# Designing a minibinder against 4a-hydroxytetrahydrobiopterin dehydratase

The site on 4a-hydroxytetrahydrobiopterin dehydratase mixes oily side chains with charged ones and stretches of loop backbone. A binder has to cover the oily parts without crowding them or cutting polar groups off from water and hydrogen-bond partners.

Target sequence: MLNLLTEVNSEWVLQEDMSIQRAYSFANFAEALAFVNQAGEICETENHHADFSLRWGAATVKIWTHDVGGLTRSDFILAAKIDQL

Starting binder, 94 residues: SNAEYIARIIRLLMQIILKLAKAAAEAEDDKKIEKYEKILQFLQKILRKLLKAESPEAKLQVIRMLRNEVKKSPDMREVFKEFGPELYEKLINQ

Structure prediction before any mutation:
């Protein structure tokens, strides 16, 4: 299976399931949780929702448009707003 | 070789998908947004078919389908020249 590490923005990575994903590192669990809460608030404001993973010192954000099984403009708008955190 | 050509096309297609999606997100003109989104969805379908195809021959057939669509669509050619000129060259300029 090819490793799909192609990016226009250096931190968001295209996945084989046609999603974009970004991994984040933090000093501890509290900082990771605070990030996920902030990103989740953006998702609610945009009415477009990511999948999150959360563990001690880390979070991953995964964005795609479920209805199309791939990427749309909305996915990149959401990613750009999350990037501003 | 065919394997190297196919791998290069896949890599370039992934790059144009990301660039086009970013351009669609940044665009303010409704007609440009609609054009970019339509082409973005088509290119993602092509990439999905390329990744699922099990033989080099099947992958080359998908690439031939992509080439033909680029040749017949002015909008597709414009997008490829702007966001993926290397891919355009490898599809059109044999």
């Amino acid at each position: 299976m090819l490793n799909l590490l192609t990016e226009v923005n250096s931190e968001w990575v295209l996945q084989e399931d046609m999603s974009i994903q970004r991994a984040y590192s933090f000093a501890n669990f509290a900082e990771a949780l605070a990030f996920v809460n902030q990103a989740g608030e953006i998702c609610e404001t945009e009415n477009h929702h990511a999948d999150f993973s959360l563990r001690w010192g880390a979070a991953t954000v995964k964005i795609w448009t479920h209805d199309v099984g791939g990427l749309t403009r909305s996915d990149f708008i959401l990613a750009a707003k999350i990037d501003q955190l | 070789s065919n394997a190297e050509y196919i791998a290069r096309i896949i890599r370039l297609l992934m790059q144009i998908i990301l660039k086009l999606a970013k351009a669609a997100a940044e665009a303010e003109d409704d007609k440009k947004i609609e054009k970019y989104e339509k082409i973005l969805q088509f290119l993602q379908k092509i990439l999905r078919k390329l990744l699922k195809a099990e033989s080099p021959e099947a992958k080359l057939q998908v690439i031939r389908m992509l080439r033909n669509e680029v040749k017949k669509s002015p909008d597709m050619r414009e997008v490829f020249k702007e966001f993926g000129p290397e891919l355009y060259e490898k599809l059109i300029n044999q």

All structures here are computer models, and the effects on binding are predicted from them rather than measured. Each design adds substitutions to the best design so far and is compared with it. The starting binder, which has no reliable bound pose, is the first reference.

## The binder's first two helices

Q: Would L51Y be expected to change how the binder holds the target?

A: No, predicted binding is essentially the same. Tyrosine puts an aromatic ring and a hydroxyl in place of leucine in helix 2, but neither version settles into a reliable pose. The starting binder stays.

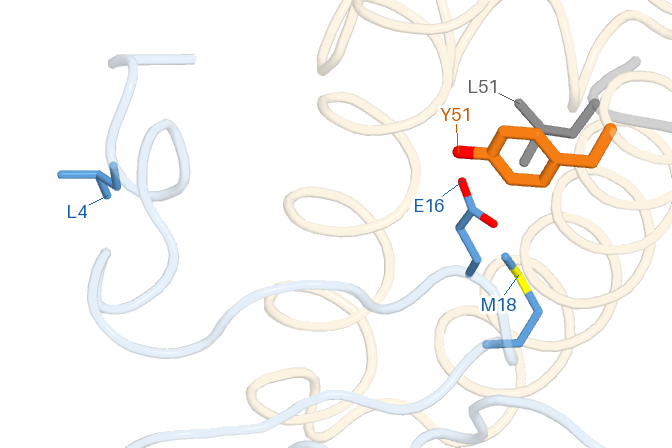
L51Y near target L4, E16 and M18, with the old side chain gray, the new one orange and target residues blue. In every panel, a dashed line is a polar contact in that particular model; only those that persist from model to model count as bonds in the text.

Q: Following K22Y, how does the binder compare with the best design so far?

A: It is predicted to bind comparably. Exchanging a charged lysine in helix 1 for a ring leaves the pose uncertain, so no contact can be assigned to either. The substitution is not kept.

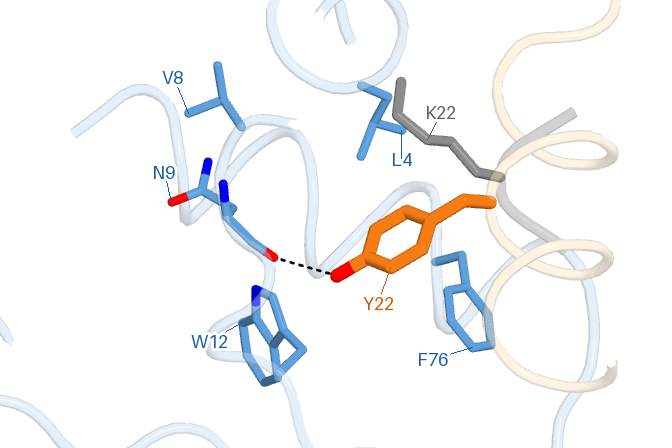
K22Y with target V8, N9, W12 and F76.

Q: Weaker or stronger: the binder with Q15N/A25P/R48G?

A: Weaker, by prediction, and all three are dropped. There is no dependable pose before or after. Proline at 25 in helix 1 and glycine at 48 in helix 2 could each unsettle a helix, but their effects cannot be separated from each other or from the shorter amide at 15.

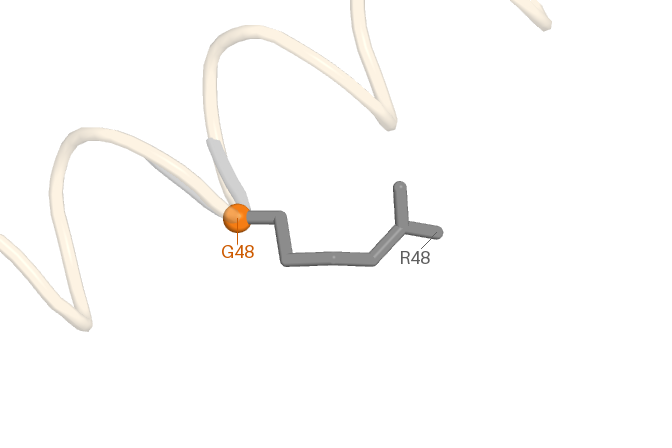
R48G, with the old binder laid onto the new pose and no target residue close enough to draw.

Q: What is the expected outcome of R48S?

A: Binding is likely impaired, so arginine stays. The pose remains unresolved, and contacts offer no explanation. Both serine and the earlier glycine give up arginine's reach, charge and liking for helices, any of which might matter.

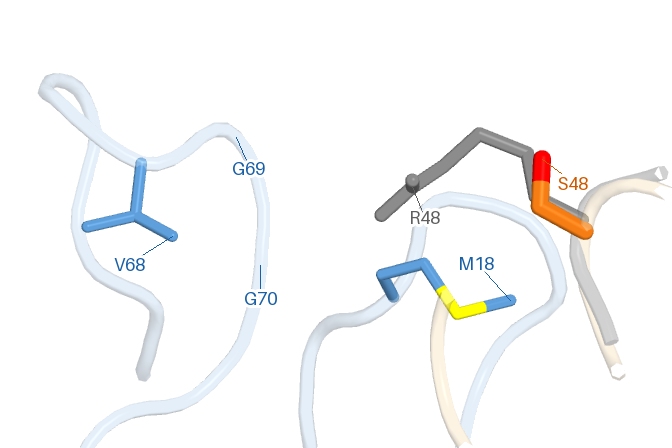
R48S with target M18, V68, G69 and G70.

Q: Does A25D weaken binding?

A: Yes, in the prediction it does, and it is discarded. Neither version has a trustworthy pose. Aspartate adds a charge to helix 1 and suits helices less well than alanine, which is a possible cause.

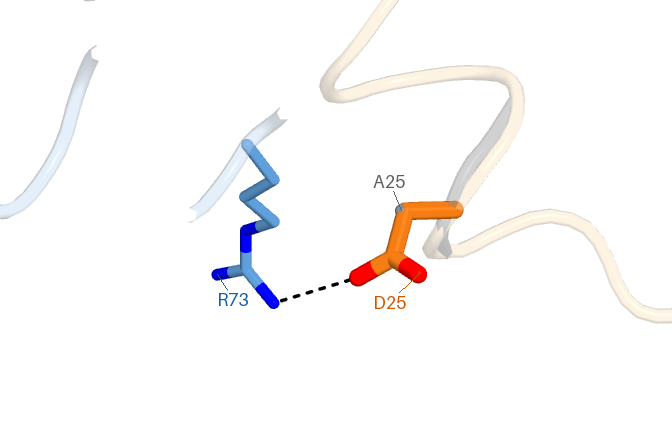
A25D near target R73, with the old binder laid onto the new pose.

## Around the target's L14, M18 and F76

Q: Is the M14A variant a poorer binder than the best design so far?

A: No, it is predicted to be a better one. A credible pose now appears, with the binder's A14 in helix 1 just grazing L14 on a target strand. So light a contact is unlikely to supply much attraction. More plausibly, removing the long methionine lets the helix settle against the target. M14A is carried forward as the best design so far.

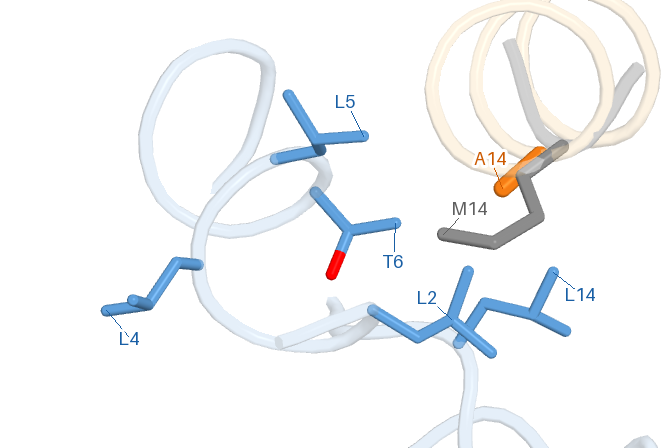
M14A with target L2, L4, L5, T6 and L14.

Q: Would L18F make any difference to binding?

A: Yes, the binder is expected to hold more weakly. Its L18, in helix 1, rests against both L14 and F76 of the target, and with phenylalanine the pose becomes uncertain. Both side chains are oily, so the ring's size or shape is the likely trouble. Leucine stays.

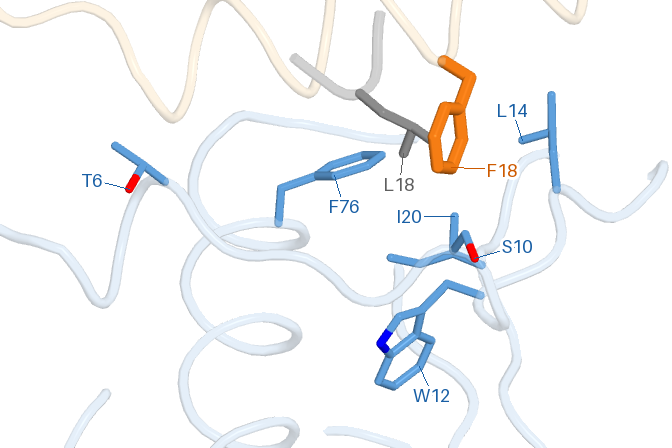
L18F with target W12, L14, I20 and F76.

Q: With R11Y, how does the binder measure up to the best design so far?

A: It is predicted to bind worse. The binder's R11, early in helix 1, only brushes target L5, yet tyrosine leaves no reliable pose. That faint contact does not explain the loss, though a stiff ring may be harder to accommodate than a flexible arginine. R11 is retained.

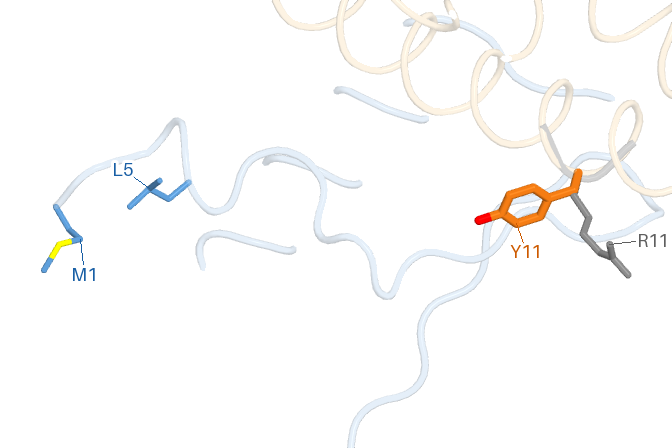
R11Y with target M1 and L5.

Q: Is the binder weaker or stronger with A21D?

A: Much weaker, according to the model. The binder's A21 in helix 1 lies against the ring of target F76, and aspartate leaves the pose undefined. A larger, charged group here would probably crowd the ring and shed water without gaining a partner. The substitution is dropped.

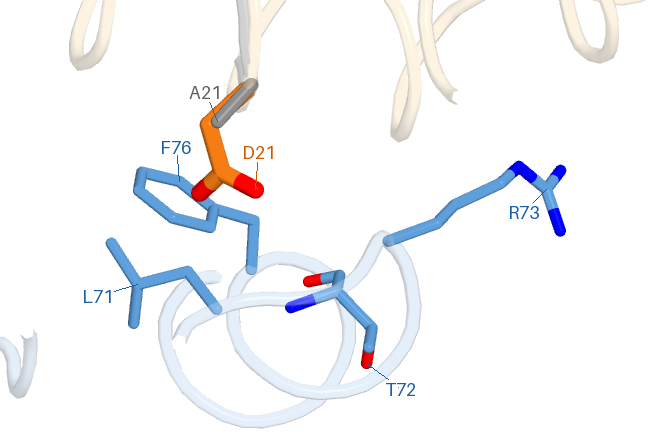
A21D laid onto the earlier design's pose, with target L71, T72, R73 and F76.

Q: What should be expected of L47F?

A: Binding is likely poorer. In helix 2, the binder's L47 nestles against target M18, a good match of two nonpolar chains. Phenylalanine gives no dependable pose, perhaps because its ring fits poorly against the target or within the binder. L47 stays.

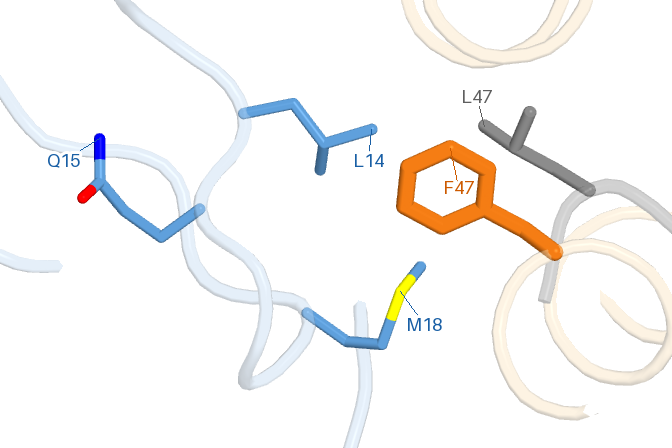
L47F with target L14, Q15 and M18.

Q: Does I17H reduce binding?

A: Yes, and the predicted loss is large. The binder's I17 in helix 1 makes only glancing contact with target L14, but with histidine the model no longer places the binder reliably. A polar ring may suit this oily neighbor badly, or disturb the binder's own packing. It is not kept.

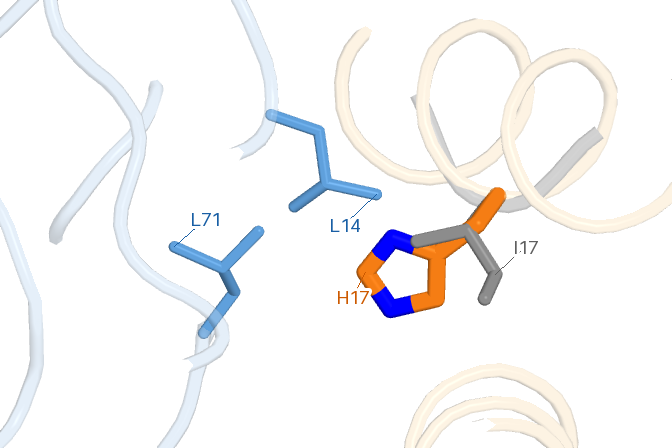
I17H laid onto the earlier design's pose, with target L14 and L71.

Q: Now that M14A is in place, is the A25D variant a poorer binder than the best design so far?

A: Yes, a far poorer one by prediction. This time there is a pose to read: the binder's A25 sits against target F76, and aspartate loses that arrangement. As at position 21, a carboxylate seems ill suited to the aromatic surface. Alanine stays.

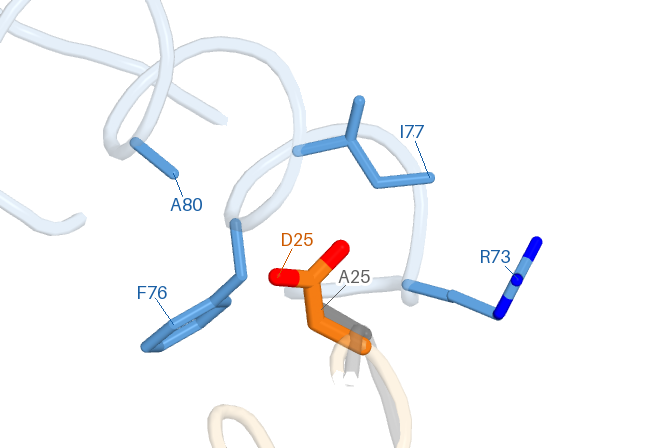
A25D laid onto the earlier design's pose, with target R73, F76, I77 and A80.

Q: Would A14V alter the binder's hold on the target?

A: Yes, the computed binding is weaker. Alanine's light touch on target L14 gives way to an uncertain pose. Since methionine also fares worse than alanine, binder position 14 appears to have little room, even for valine's two extra methyl groups. A14 is retained.

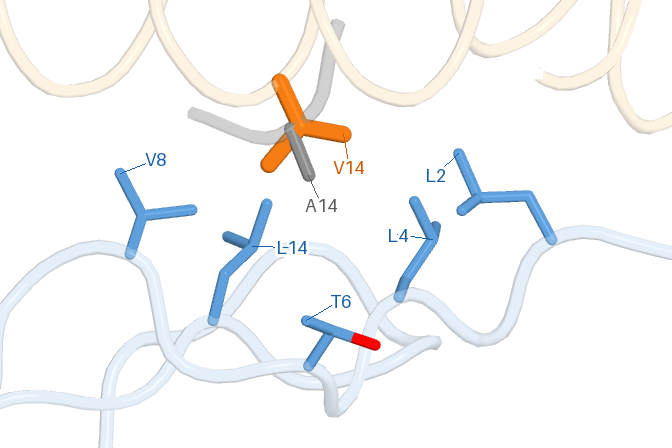
A14V with target L2, L4, T6, V8 and L14.

## The target's 69–72 loop and the helix that follows

Q: Following A21H/K22Y/Q41Y, how does the binder compare with the best design so far?

A: It is predicted to bind far worse. Beforehand, the binder's A21 lies against target F76, its K22 skims the same ring, and its Q41 in helix 2 hydrogen-bonds to the backbone of target L71. With rings at all three positions, no reliable pose remains. Crowding at 21 and loss of the glutamine's bond are both plausible, but neither is isolated. None is kept.

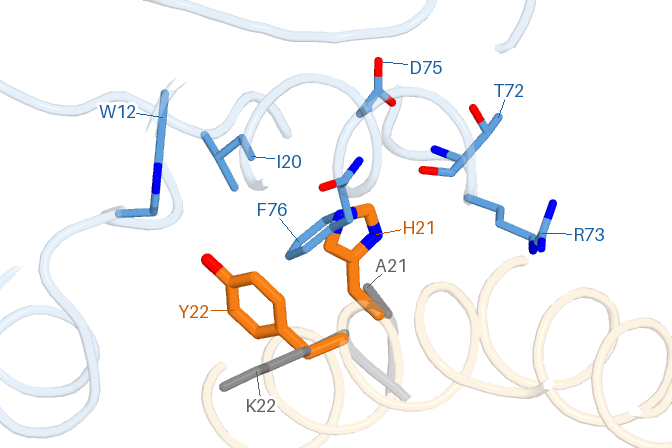
A21H/K22Y laid onto the earlier design's pose, with target W12, I20, R73 and F76.

Q: Weaker or stronger: the binder with K19R/A24L/M76H?

A: Stronger, in the prediction. Binder positions 19 in helix 1 and 76 in helix 4 have no consistent target contact before or after. Position 24 keeps its backbone hydrogen bond to target R73 and, as leucine, also leans on that arginine, whose stem offers nonpolar surface. The binder's A25 gains contact with target I77, while its E37 stops packing against target R73.

A24L has the most visible role, but it is not tested alone, so the credit belongs to the set. All three join M14A in the best design so far.

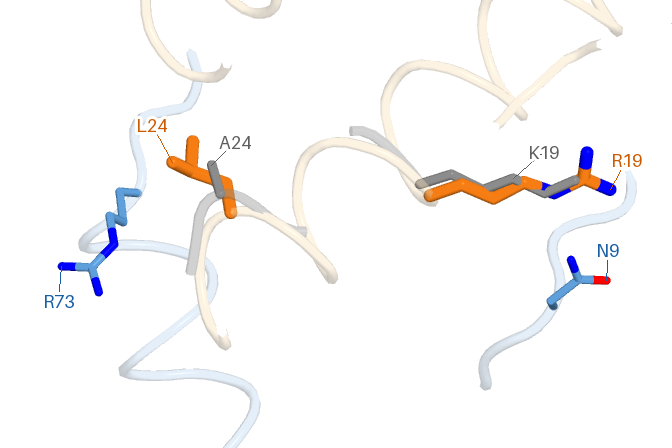
A24L and K19R with target N9 and R73.

Q: What is the expected effect of A21G?

A: Binding is likely much improved. Where alanine presses against target F76, glycine hardly meets it. Meanwhile the binder's L40 in helix 2 gains contact with that ring, and its L18 loses it.

Glycine usually destabilizes a helix, but removing the methyl group may let F76 settle differently between the binder's helices. A shortage of room would also fit the results for aspartate and the histidine-containing design. A21G is carried forward.

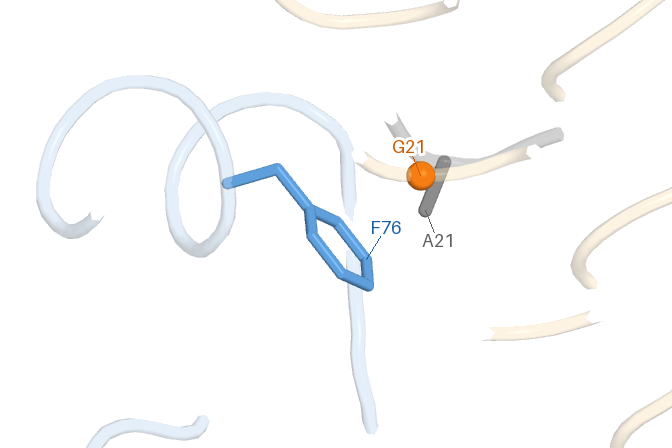
A21G with target F76.

Q: Does I33V/Q44V/L47I weaken binding?

A: Yes, the model says it does. In helix 2, binder position 33 still contacts target R73, and 47 still contacts target M18. Valine at 44 also reaches M18, but loses the glutamine's packing against target L71 and its hydrogen bond to that residue's backbone. The binder's L18 shifts from target L14 to W12.

Valine's side chain cannot hydrogen-bond, making Q44V a reasonable suspect, though the three effects are not separated. All are dropped.

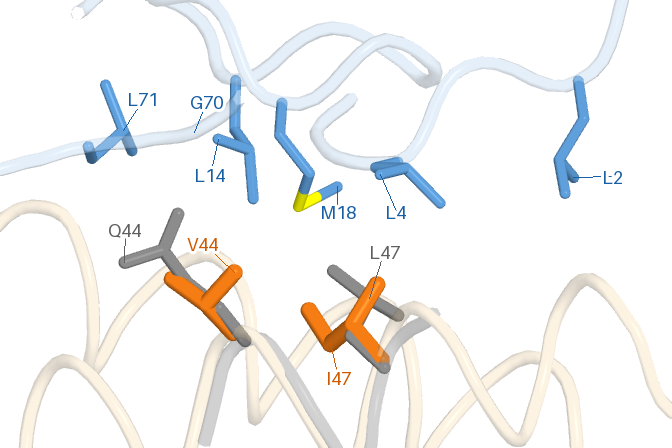
Q44V and L47I with target L14, M18, G70 and L71.

Q: Is the A25V variant a poorer binder than the best design so far?

A: No, it is predicted to be about equivalent. Valine keeps alanine's contacts with target F76 and I77 and extends to target A80. Position 25 thus seems to tolerate a little more nonpolar bulk, but the added contact brings no clear gain. Alanine stays.

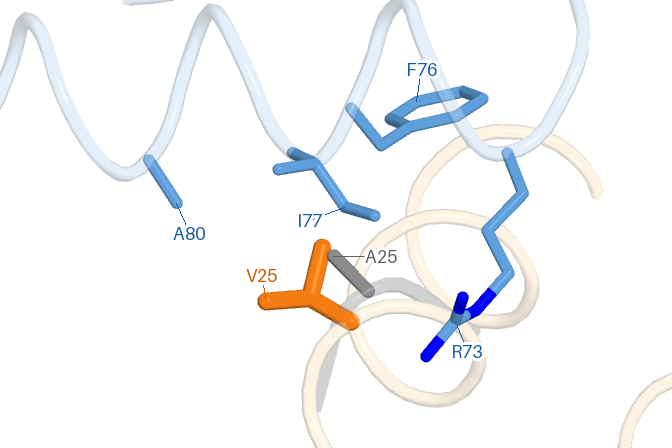
A25V with target R73, F76, I77 and A80.

## The whole interface

The best design overall carries M14A/K19R/A21G/A24L/M76H. It has a confidently modelled interface and is predicted to bind far better than the starting binder.

Its sequence: SNAEYIARIIRLLAQIILRLGKALAEAEDDKKIEKYEKILQFLQKILRKLLKAESPEAKLQVIRMLRNEVKKSPDHREVFKEFGPELYEKLINQ

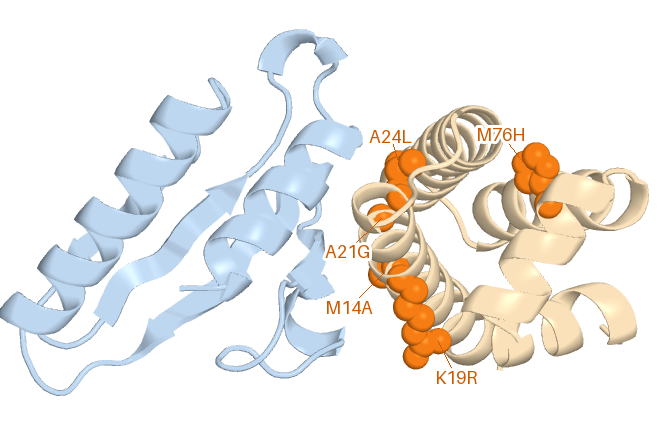
The final complex, with the target pale blue, the binder pale orange and side chains that differ from the start shown as orange spheres.

Q: What does this target want from a binder?

A: The predictions favor very small residues at two points in helix 1: alanine at 14, facing target L14, and glycine at 21, beside target F76. Around them they favor aliphatic side chains. The binder's I17 and L18 cover target L14, its L40 meets target T72 and F76, and its L47 meets target M18. Alanine or valine at 25 suits target F76 and I77.

The modelled polar contacts rely heavily on the target's backbone. The binder's Q41 and Q44 bond to that of L71, its R48 to that of G69, and its E37 to that of R73, so long polar side chains appear to suit these positions. Target R73 also bonds to the binder's backbone at 24 and 27 and lies against binder L24 and I33. Several of these roles rest on the model's contacts, with no single substitution to test them.

The predictions argue against aspartate at binder positions 21 and 25, larger side chains at 14 and 21, and shortening R48. They also disfavor the rings tried at 11, 17, 18 and 47. At this site, leaving room appears to matter as much as adding contact.